# Designing a nanobody against a tapeworm fatty-acid binding protein

A lone tryptophan marks this site, on a strand beside a stretch of mixed hydrophobic and charged residues flanked by loops. The target is a cytosolic fatty-acid binding protein domain from the tapeworm order Cyclophyllidea, and the binder is a nanobody (VHH).

Target sequence: MDGFLGTWKMVSSEGFDQVMIRLGVDYLTRKTGNAIKPVIKIERHPDLPDTFTLQTINTFRSTLVQFKLGEPFLETTVDGRKVKTVITLEKSEHGGSWILRQCQVGDKVADIERRLVGSNEMHVVRSQ

Starting nanobody: EVQLVESGGGLVQAGGSLRLSCVASGITFGRYLQAWYRQPPGNERDWVATINPYFTYSADSVKGRFTVSRDNAKNTLYLQMNSLEPEDTATYYCWDRRNNIWGQGTLVTVSS

Modelled complex:
């Protein structure tokens, strides 16, 4: 986890358009939102052992989850779905670099991969 | 059809050991995540342990006593339970995250 701690600029994202449509975000707003990259903050919880926070901040929404690696927790997604979520560290199939995987299990399984790019940037891919 | 089948439960004296197995059909465990849960009588399902290809994770209540493992060639998930206590009495379930499926459960009863 140490490598993922910090404040990251999302330089690329994939697969979030369906979530924004479900929230009723129109085409022009989605296009404007894509031009302003979100900030991702990953921090240790100050008081709880083995506990982390993952915060995503953009112009339209802000989300926060608190988690321990590998331990399932209940999450309400930004678009209002109640899911069982597990966050783990894994290796990428492509190059052996570490990824932070957030898997959300509800009616369907949604998978979010986060990998570090350079010193301050993060690539995020959502699939469902 | 995707199925998970647990086995290895039974009656055991406190301090004893059991090894649970979960055999998958219709899927492979491979690069994916599985977990063990347990449901004590009259209570909700509690998380026990999680495994992926790189790490294992355990609830504090079983840490040091229970070990999750798997054999991908046999498509089988294991839970080694040592130093069993009466509080470990529960139905134990195997869970596959990707497909969100559960097995039928296997009962473990720990007598004092």
């Amino acid at each position: 986890m140490d490598g993922f701690l910090g404040t990251w600029k999302m330089v690329s994202s994939e697969g979030f358009d369906q979530v924004m449509i479900r929230l009723g975000v129109d085409y022009l707003t989605r296009k404007t939102g894509n031009a302003i990259k979100p900030v991702i903050k990953i921090e240790r919880h100050p008081d709880l052992p083995d506990t982390f926070t993952l915060q995503t901040i953009n112009t339209f929404r802000s989300t926060l989850v608190q988690f321990k690696l590998g331990e399932p927790f209940l999450e309400t997604t930004v678009d209002g779905r109640k899911v069982k979520t597990v966050i783990t560290l894994e290796k990428s199939e492509h190059g052996g670099s570490w990824i932070l995987r957030q898997c959300q299990v509800g009616d369907k399984v949604a998978d979010i991969e986060r990998r570090l790019v350079g010193s301050n940037e993060m690539h995020v891919v959502r699939s469902q | 059809e995707v199925q998970l089948v647990e086995s290895g439960g039974g009656l055991v004296q406190a301090g004893g050991s059991l090894r649970l197995s979960c055999v998958a059909s219709g899927i492979t465990f491979g690069r994916y995540l599985q977990a063990w849960y347990r449901q004590p009588p009259g209570n909700e399902r509690d998380w026990v342990a999680t495994i992926n290809p790189y790490f294992t994770y355990s609830a504090d209540s079983v840490k040091g006593r229970f070990t999750v493992s798997r054999d991908n060639a046999k498509n089988t998930l294991y839970l080694q339970m040592n130093s069993l206590e009466p509080e470990d009495t529960a139905t134990y379930y195997c869970w596959d995250r990707r497909n969100n499926i559960w097995g039928q459960g296997t009962l473990v009863t720990v007598s004092s």

All structures and binding effects described here were computed, and none was measured. Numbering runs sequentially along each chain and follows no antibody scheme.

In the starting model, the binder's CDR2 lay across target L69, G70, the T88 to K91 stretch and the tryptophan, W98. CDR3 covered target K84, V86, C103 and V105. Framework W47 rested on target E71 and P72, and R31 in CDR1 formed a salt bridge with target E93. Each variant carried one binder substitution made on the best design so far.

## CDR2 along the L89 strand

Relative to the starting design, Y54Q probably bound about the same. The CDR2 tyrosine had packed against target E90, K91 and W98. Glutamine kept those contacts and added a hydrogen bond to the K91 backbone, while binder R97 lost its salt bridge to E90. The ring seemed dispensable, but the substitution was not kept.

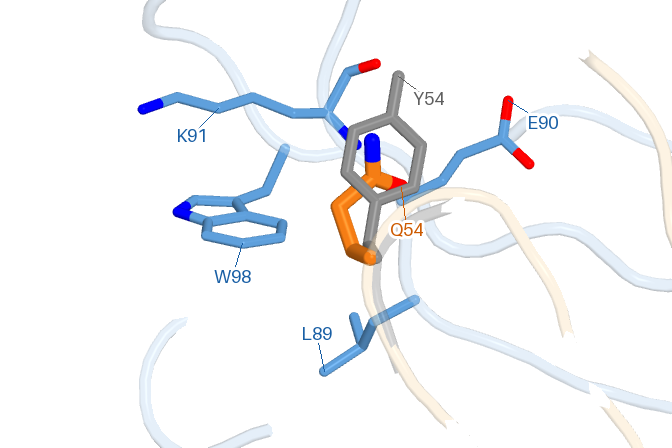
Y54Q near target L89, E90, K91 and W98, with the old side chain gray, the new one orange and target residues blue. Dashes in these pictures mark polar contacts in a single prediction; the description keeps to bonds found in a majority of the models.

The N52W variant was predicted to be a far worse binder than the starting design. This CDR2 asparagine had hydrogen-bonded to the backbone of target L89, and with tryptophan no reliable complex emerged. A bulky indole probably could not fit where a small amide had approached the main chain.

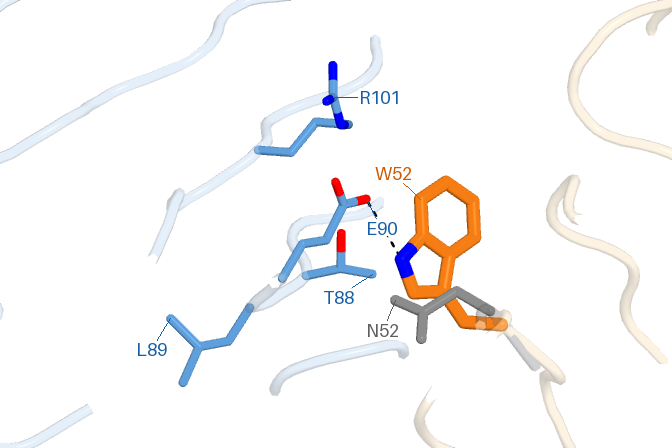
N52W with target T88, L89, E90 and R101.

## CDR3 over C103 and V105

N100Y yielded a binder expected to grip the target far less firmly than the starting design. The CDR3 asparagine had packed against target V105. An aromatic ring might look like a good partner for valine, but the variant could not be placed with confidence, perhaps because the loop had no room for it.

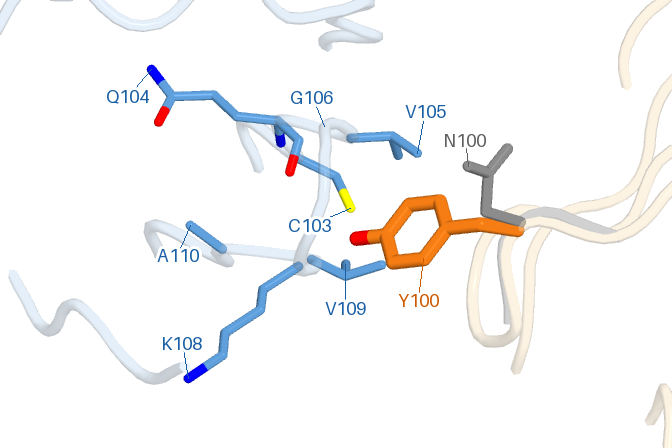
The N100Y variant laid onto the earlier design's pose, with target C103 to G106 and K108 to A110.

R97Q likely favored complex formation, and by a large margin. The CDR3 arginine had formed a salt bridge with target E90 and packed on C103, but it also sat close to the positive charge of target R101. Neutral glutamine kept the C103 contact and gave up both charge interactions. Elsewhere, binder framework Y37 gained a hydrogen bond to target K84, and binder Y54 came off W98.

A reasonable inference is that repulsion from R101 had cost more than the salt bridge was worth, since exposed ion pairs often contribute little in water. R97Q became the best design so far, and the following variants carried it.

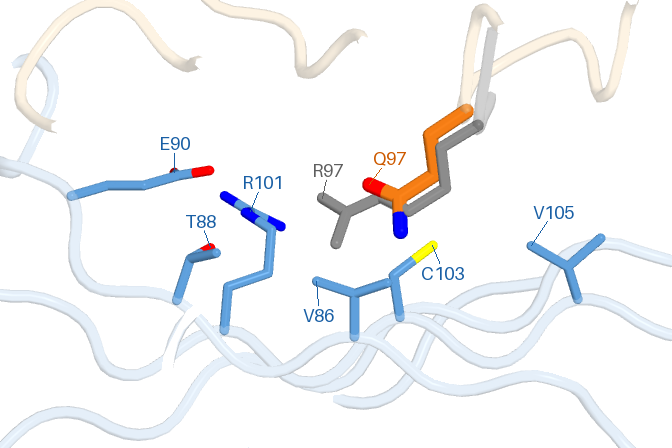
R97Q with target V86, T88, E90, R101, C103 and V105.

## CDR2 from the G70 loop to W98

With T50V, the predicted association seemed to deteriorate sharply. The CDR2 threonine had packed on target G70 and hydrogen-bonded to its backbone, whereas the valine variant found no dependable binding position. Valine has nearly the same shape but a methyl in place of the hydroxyl, which points to that hydrogen bond as the important feature.

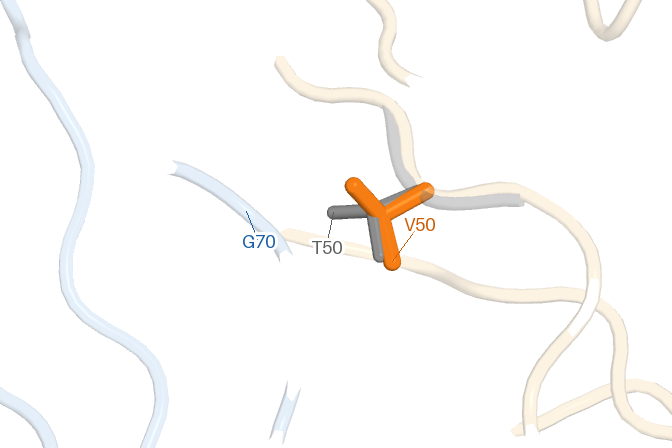
The T50V variant laid onto the earlier design's pose, next to target G70.

Compared with the best design so far, Y54L probably bound about as well. On this background the tyrosine touched target E90 and K91, and leucine reached W98 as well. That added hydrophobic contact brought no evident benefit, so tyrosine stayed.

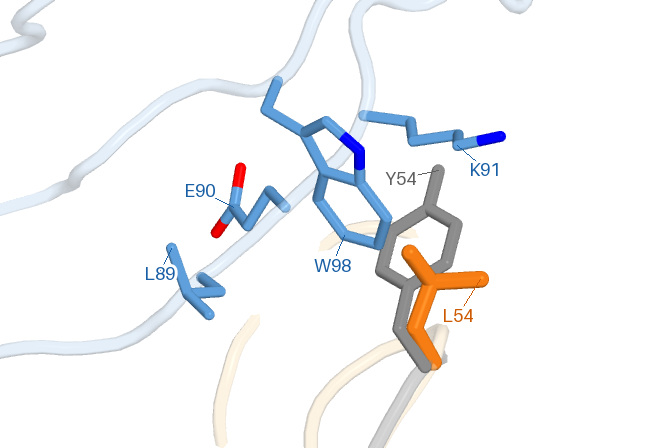
Y54L beside target L89, E90, K91 and W98.

The Y57N variant was modelled as a far worse binder than the best design so far. The CDR2 tyrosine had lain across target L69, G70 and T88, and asparagine traded that packing for a hydrogen bond to the L69 backbone. Binder F55 moved from target L89 and W98 to L69, and the bond from Y37 to target K84 disappeared.

Binder R31 gained a salt bridge with target E90, and Y54 regained W98, but these evidently did not compensate. The ring at 57 may have held its neighbors in place as well as covering the target.

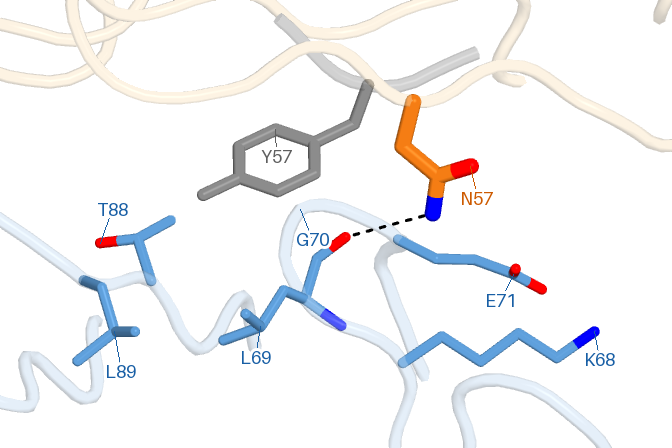
Y57N with target K68, L69, G70, E71, T88 and L89.

Y57Q gave a binder predicted to hold the target less firmly than the best design so far. Glutamine also bonded to the target L69 backbone and kept some packing on G70. Binder F55 again left L89 and W98, this time for L69, G70 and T88, the patch the tyrosine had covered. Binder N52 lost its bond to the L89 backbone. Filling the vacancy apparently cost the loop its hold farther along.

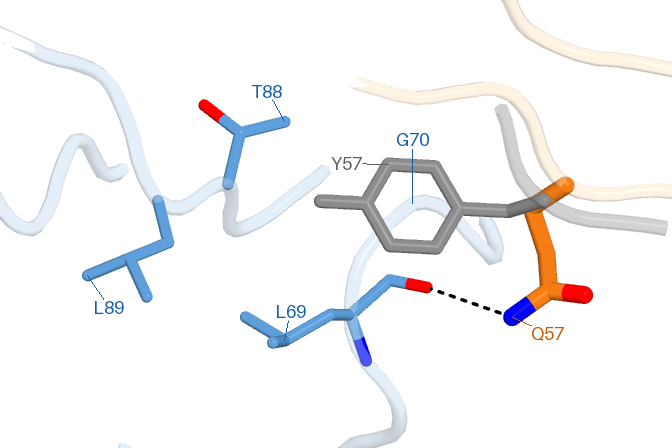
Y57Q with target L69, G70, T88 and L89.

Y57L likely disfavored complex formation strongly. No convincing bound arrangement replaced the tyrosine's packing on target L69, G70 and T88. Hydrophobicity alone seemed insufficient, perhaps because a branched side chain cannot lie along a glycine-containing loop as a flat ring can.

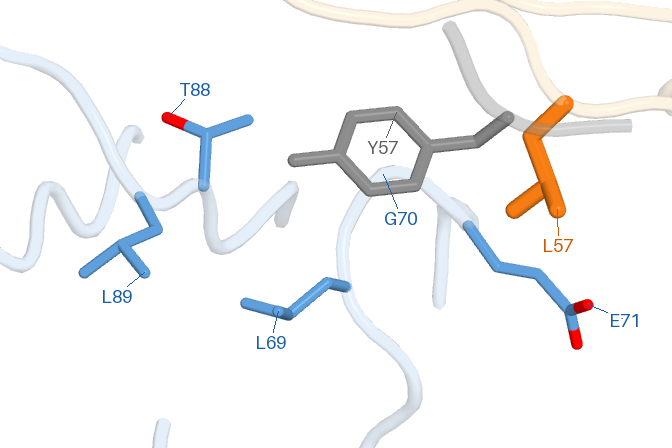
Y57L near target L69, G70, E71, T88 and L89.

## CDR1 near V86 and the adjoining CDR2

With L33H, the computed association appeared much weaker than for the best design so far. This CDR1 leucine had only grazed target V86 and T88, yet the histidine variant had no trustworthy pose. Such light contact did not explain the loss, though a more polar ring may have disturbed packing within the binder.

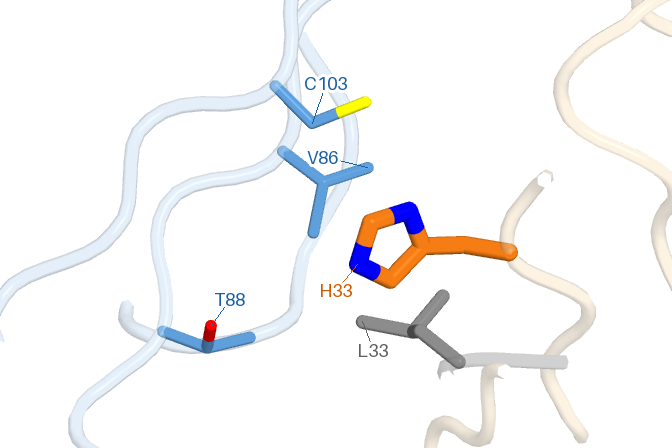
L33H with target V86, T88 and C103.

Y54M probably left binding level with the best design so far and was not adopted. Like leucine, methionine retained the tyrosine's contacts with target E90 and K91 and extended to W98. A flexible hydrophobic chain seemed to serve no better than the ring.

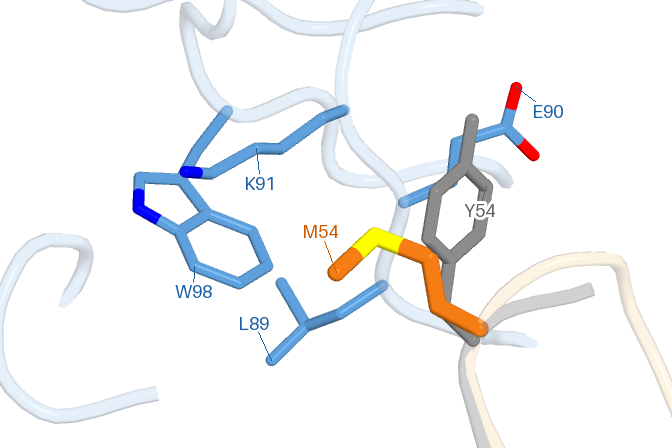
Y54M beside target L89, E90, K91 and W98.

The Y57S variant was expected to be a worse binder than the best design so far. Serine replaced the ring's packing with a hydrogen bond to the target L69 backbone. As with glutamine, binder F55 shifted from L89 and W98 onto L69, G70 and T88, and N52 lost its bond to L89.

The recurring shift supported a role for Y57 in positioning CDR2. The contacts did not clearly explain why serine and glutamine cost less than asparagine.

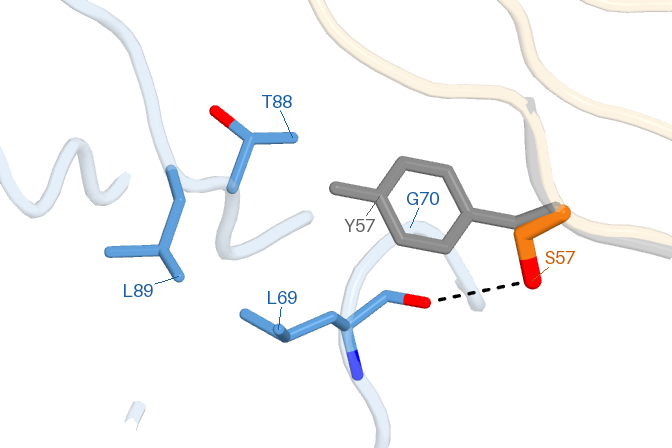
Y57S with target L69, G70, T88 and L89.

L33G produced a binder with a far weaker predicted grip than the best design so far. The leucine's slight touch on target V86 and T88 gave way to no stable contact. Binder R31 gained a salt bridge to target E90 but also came near the like charge of R115, and Y37 lost its bond to K84. Since removing the side chain was also costly, crowding alone could not account for this position's sensitivity.

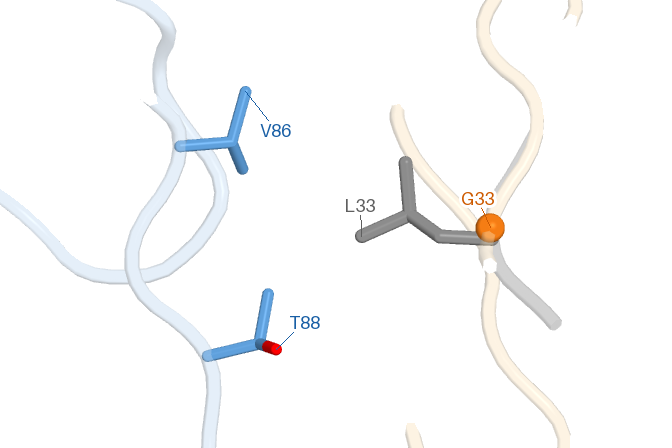
L33G near target V86 and T88.

L33Q likely worked heavily against complex formation. Glutamine is close to leucine in size, but the marginal contact with target V86 and T88 was replaced by no credible docking at all. Taken together, the substitutions here suggested that leucine's nonpolar bulk supported the binder's own binding surface.

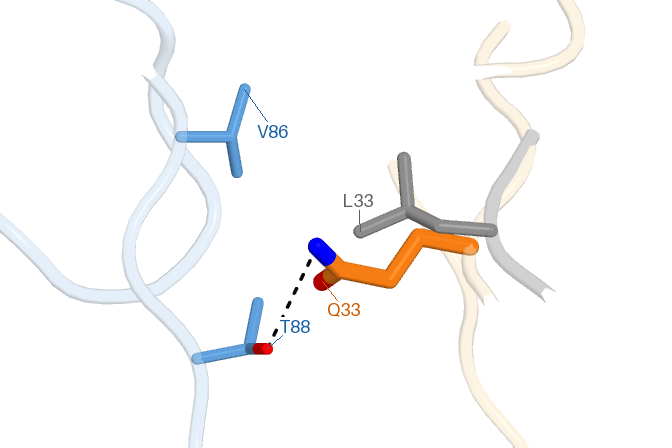
L33Q near target V86 and T88.

With Y54F, the modelled association seemed to hold at the level of the best design so far. Phenylalanine packed on target E90 and K91 just as tyrosine had, so the phenolic hydroxyl appeared to add little. The substitution was not carried forward.

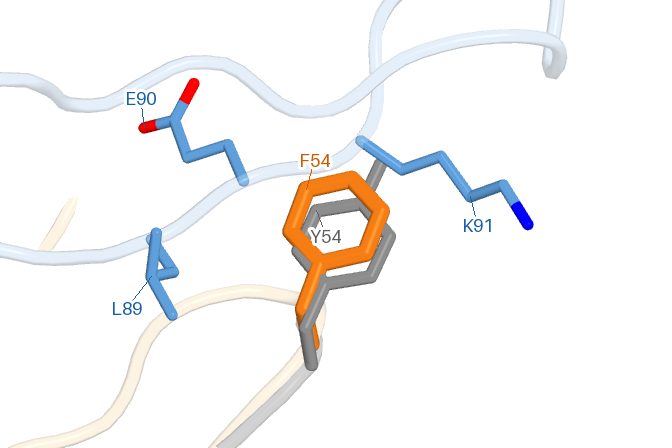
Y54F with target L89, E90 and K91.

## The CDR3 edge and the CDR2 turn

Relative to the best design so far, R98Y probably bound far worse. At this CDR3 position, both arginine and tyrosine merely brushed target V109. The losses appeared elsewhere, as binder W95 came off target V105 and Y37 lost its bond to K84. The effect was presumably indirect, perhaps a change in how CDR3 sat.

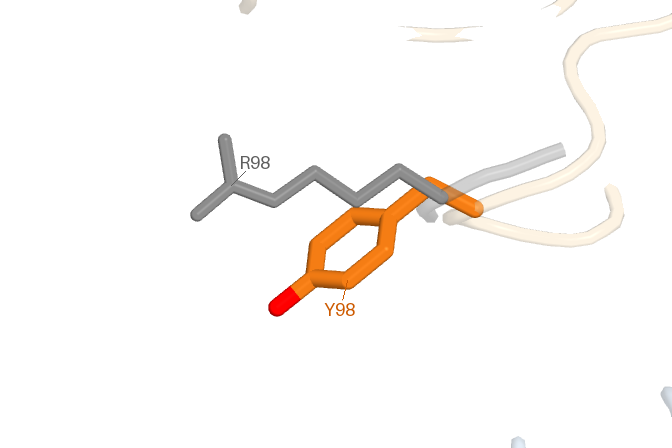
R98Y in the binder, with no target residue close enough to be drawn.

The Y54T variant was predicted to be a better binder than the best design so far. Where tyrosine had packed on target E90 and K91, threonine packed on E90 and W98 and hydrogen-bonded to the K91 backbone. Binder N52 also gained a hydrogen bond to target T88, and Y57 gained one to the L89 backbone.

Glutamine had reached the K91 backbone too, on the starting background, without a net gain, so that bond may not be the whole explanation. The shorter threonine plausibly let CDR2 settle closer to the strand. This substitution was kept.

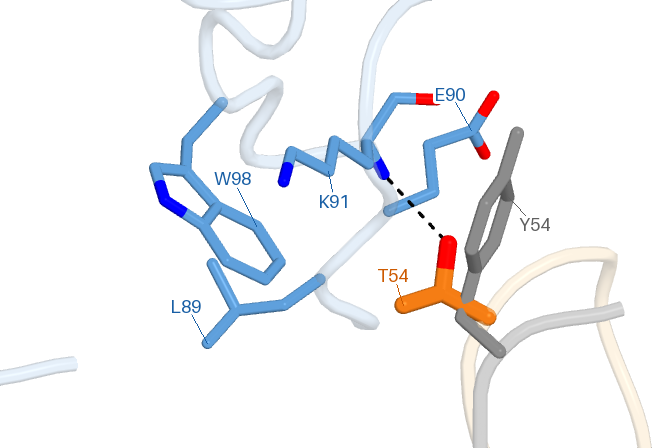
Y54T with target L89, E90, K91 and W98.

## What this target wants from a binder

The best design overall combined R97Q and Y54T. It had a confidently modelled interface and was predicted to bind far better than the start.

Final nanobody: EVQLVESGGGLVQAGGSLRLSCVASGITFGRYLQAWYRQPPGNERDWVATINPTFTYSADSVKGRFTVSRDNAKNTLYLQMNSLEPEDTATYYCWDQRNNIWGQGTLVTVSS

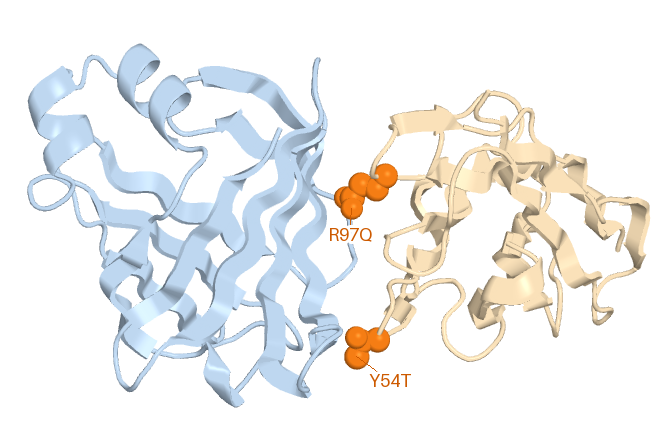
The whole final complex, with the target pale blue, the binder pale orange and the side chains that differ from the start as orange spheres.

The predictions favored a CDR2 that hydrogen-bonds to the target's backbone, with compact polar residues at binder T50, N52 and T54 meeting target G70, L89 and K91. Position 54 also tolerated larger side chains, though without gain. Binder Y57 needed its broad ring over target L69, G70 and T88, apparently helping F55 stay on L89 and W98.

In CDR3, the predictions favored neutral glutamine at 97, on target C103 and near R101, with N100 and R98 left alone. CDR1 did best with nonpolar L33 retained, despite its slight contact. The interface also included binder W95 on target K84, V86 and V105, W47 on the G70 to P72 loop, Y37 bonded to K84 and R31 paired with E93, although none of these binder positions was varied.

The predictions argued against a positive charge beside target R101, large aromatics at binder 52 or 100, and tyrosine at 98. They also disfavored losing the hydroxyl at 50, the ring at 57 or the hydrophobic side chain at 33.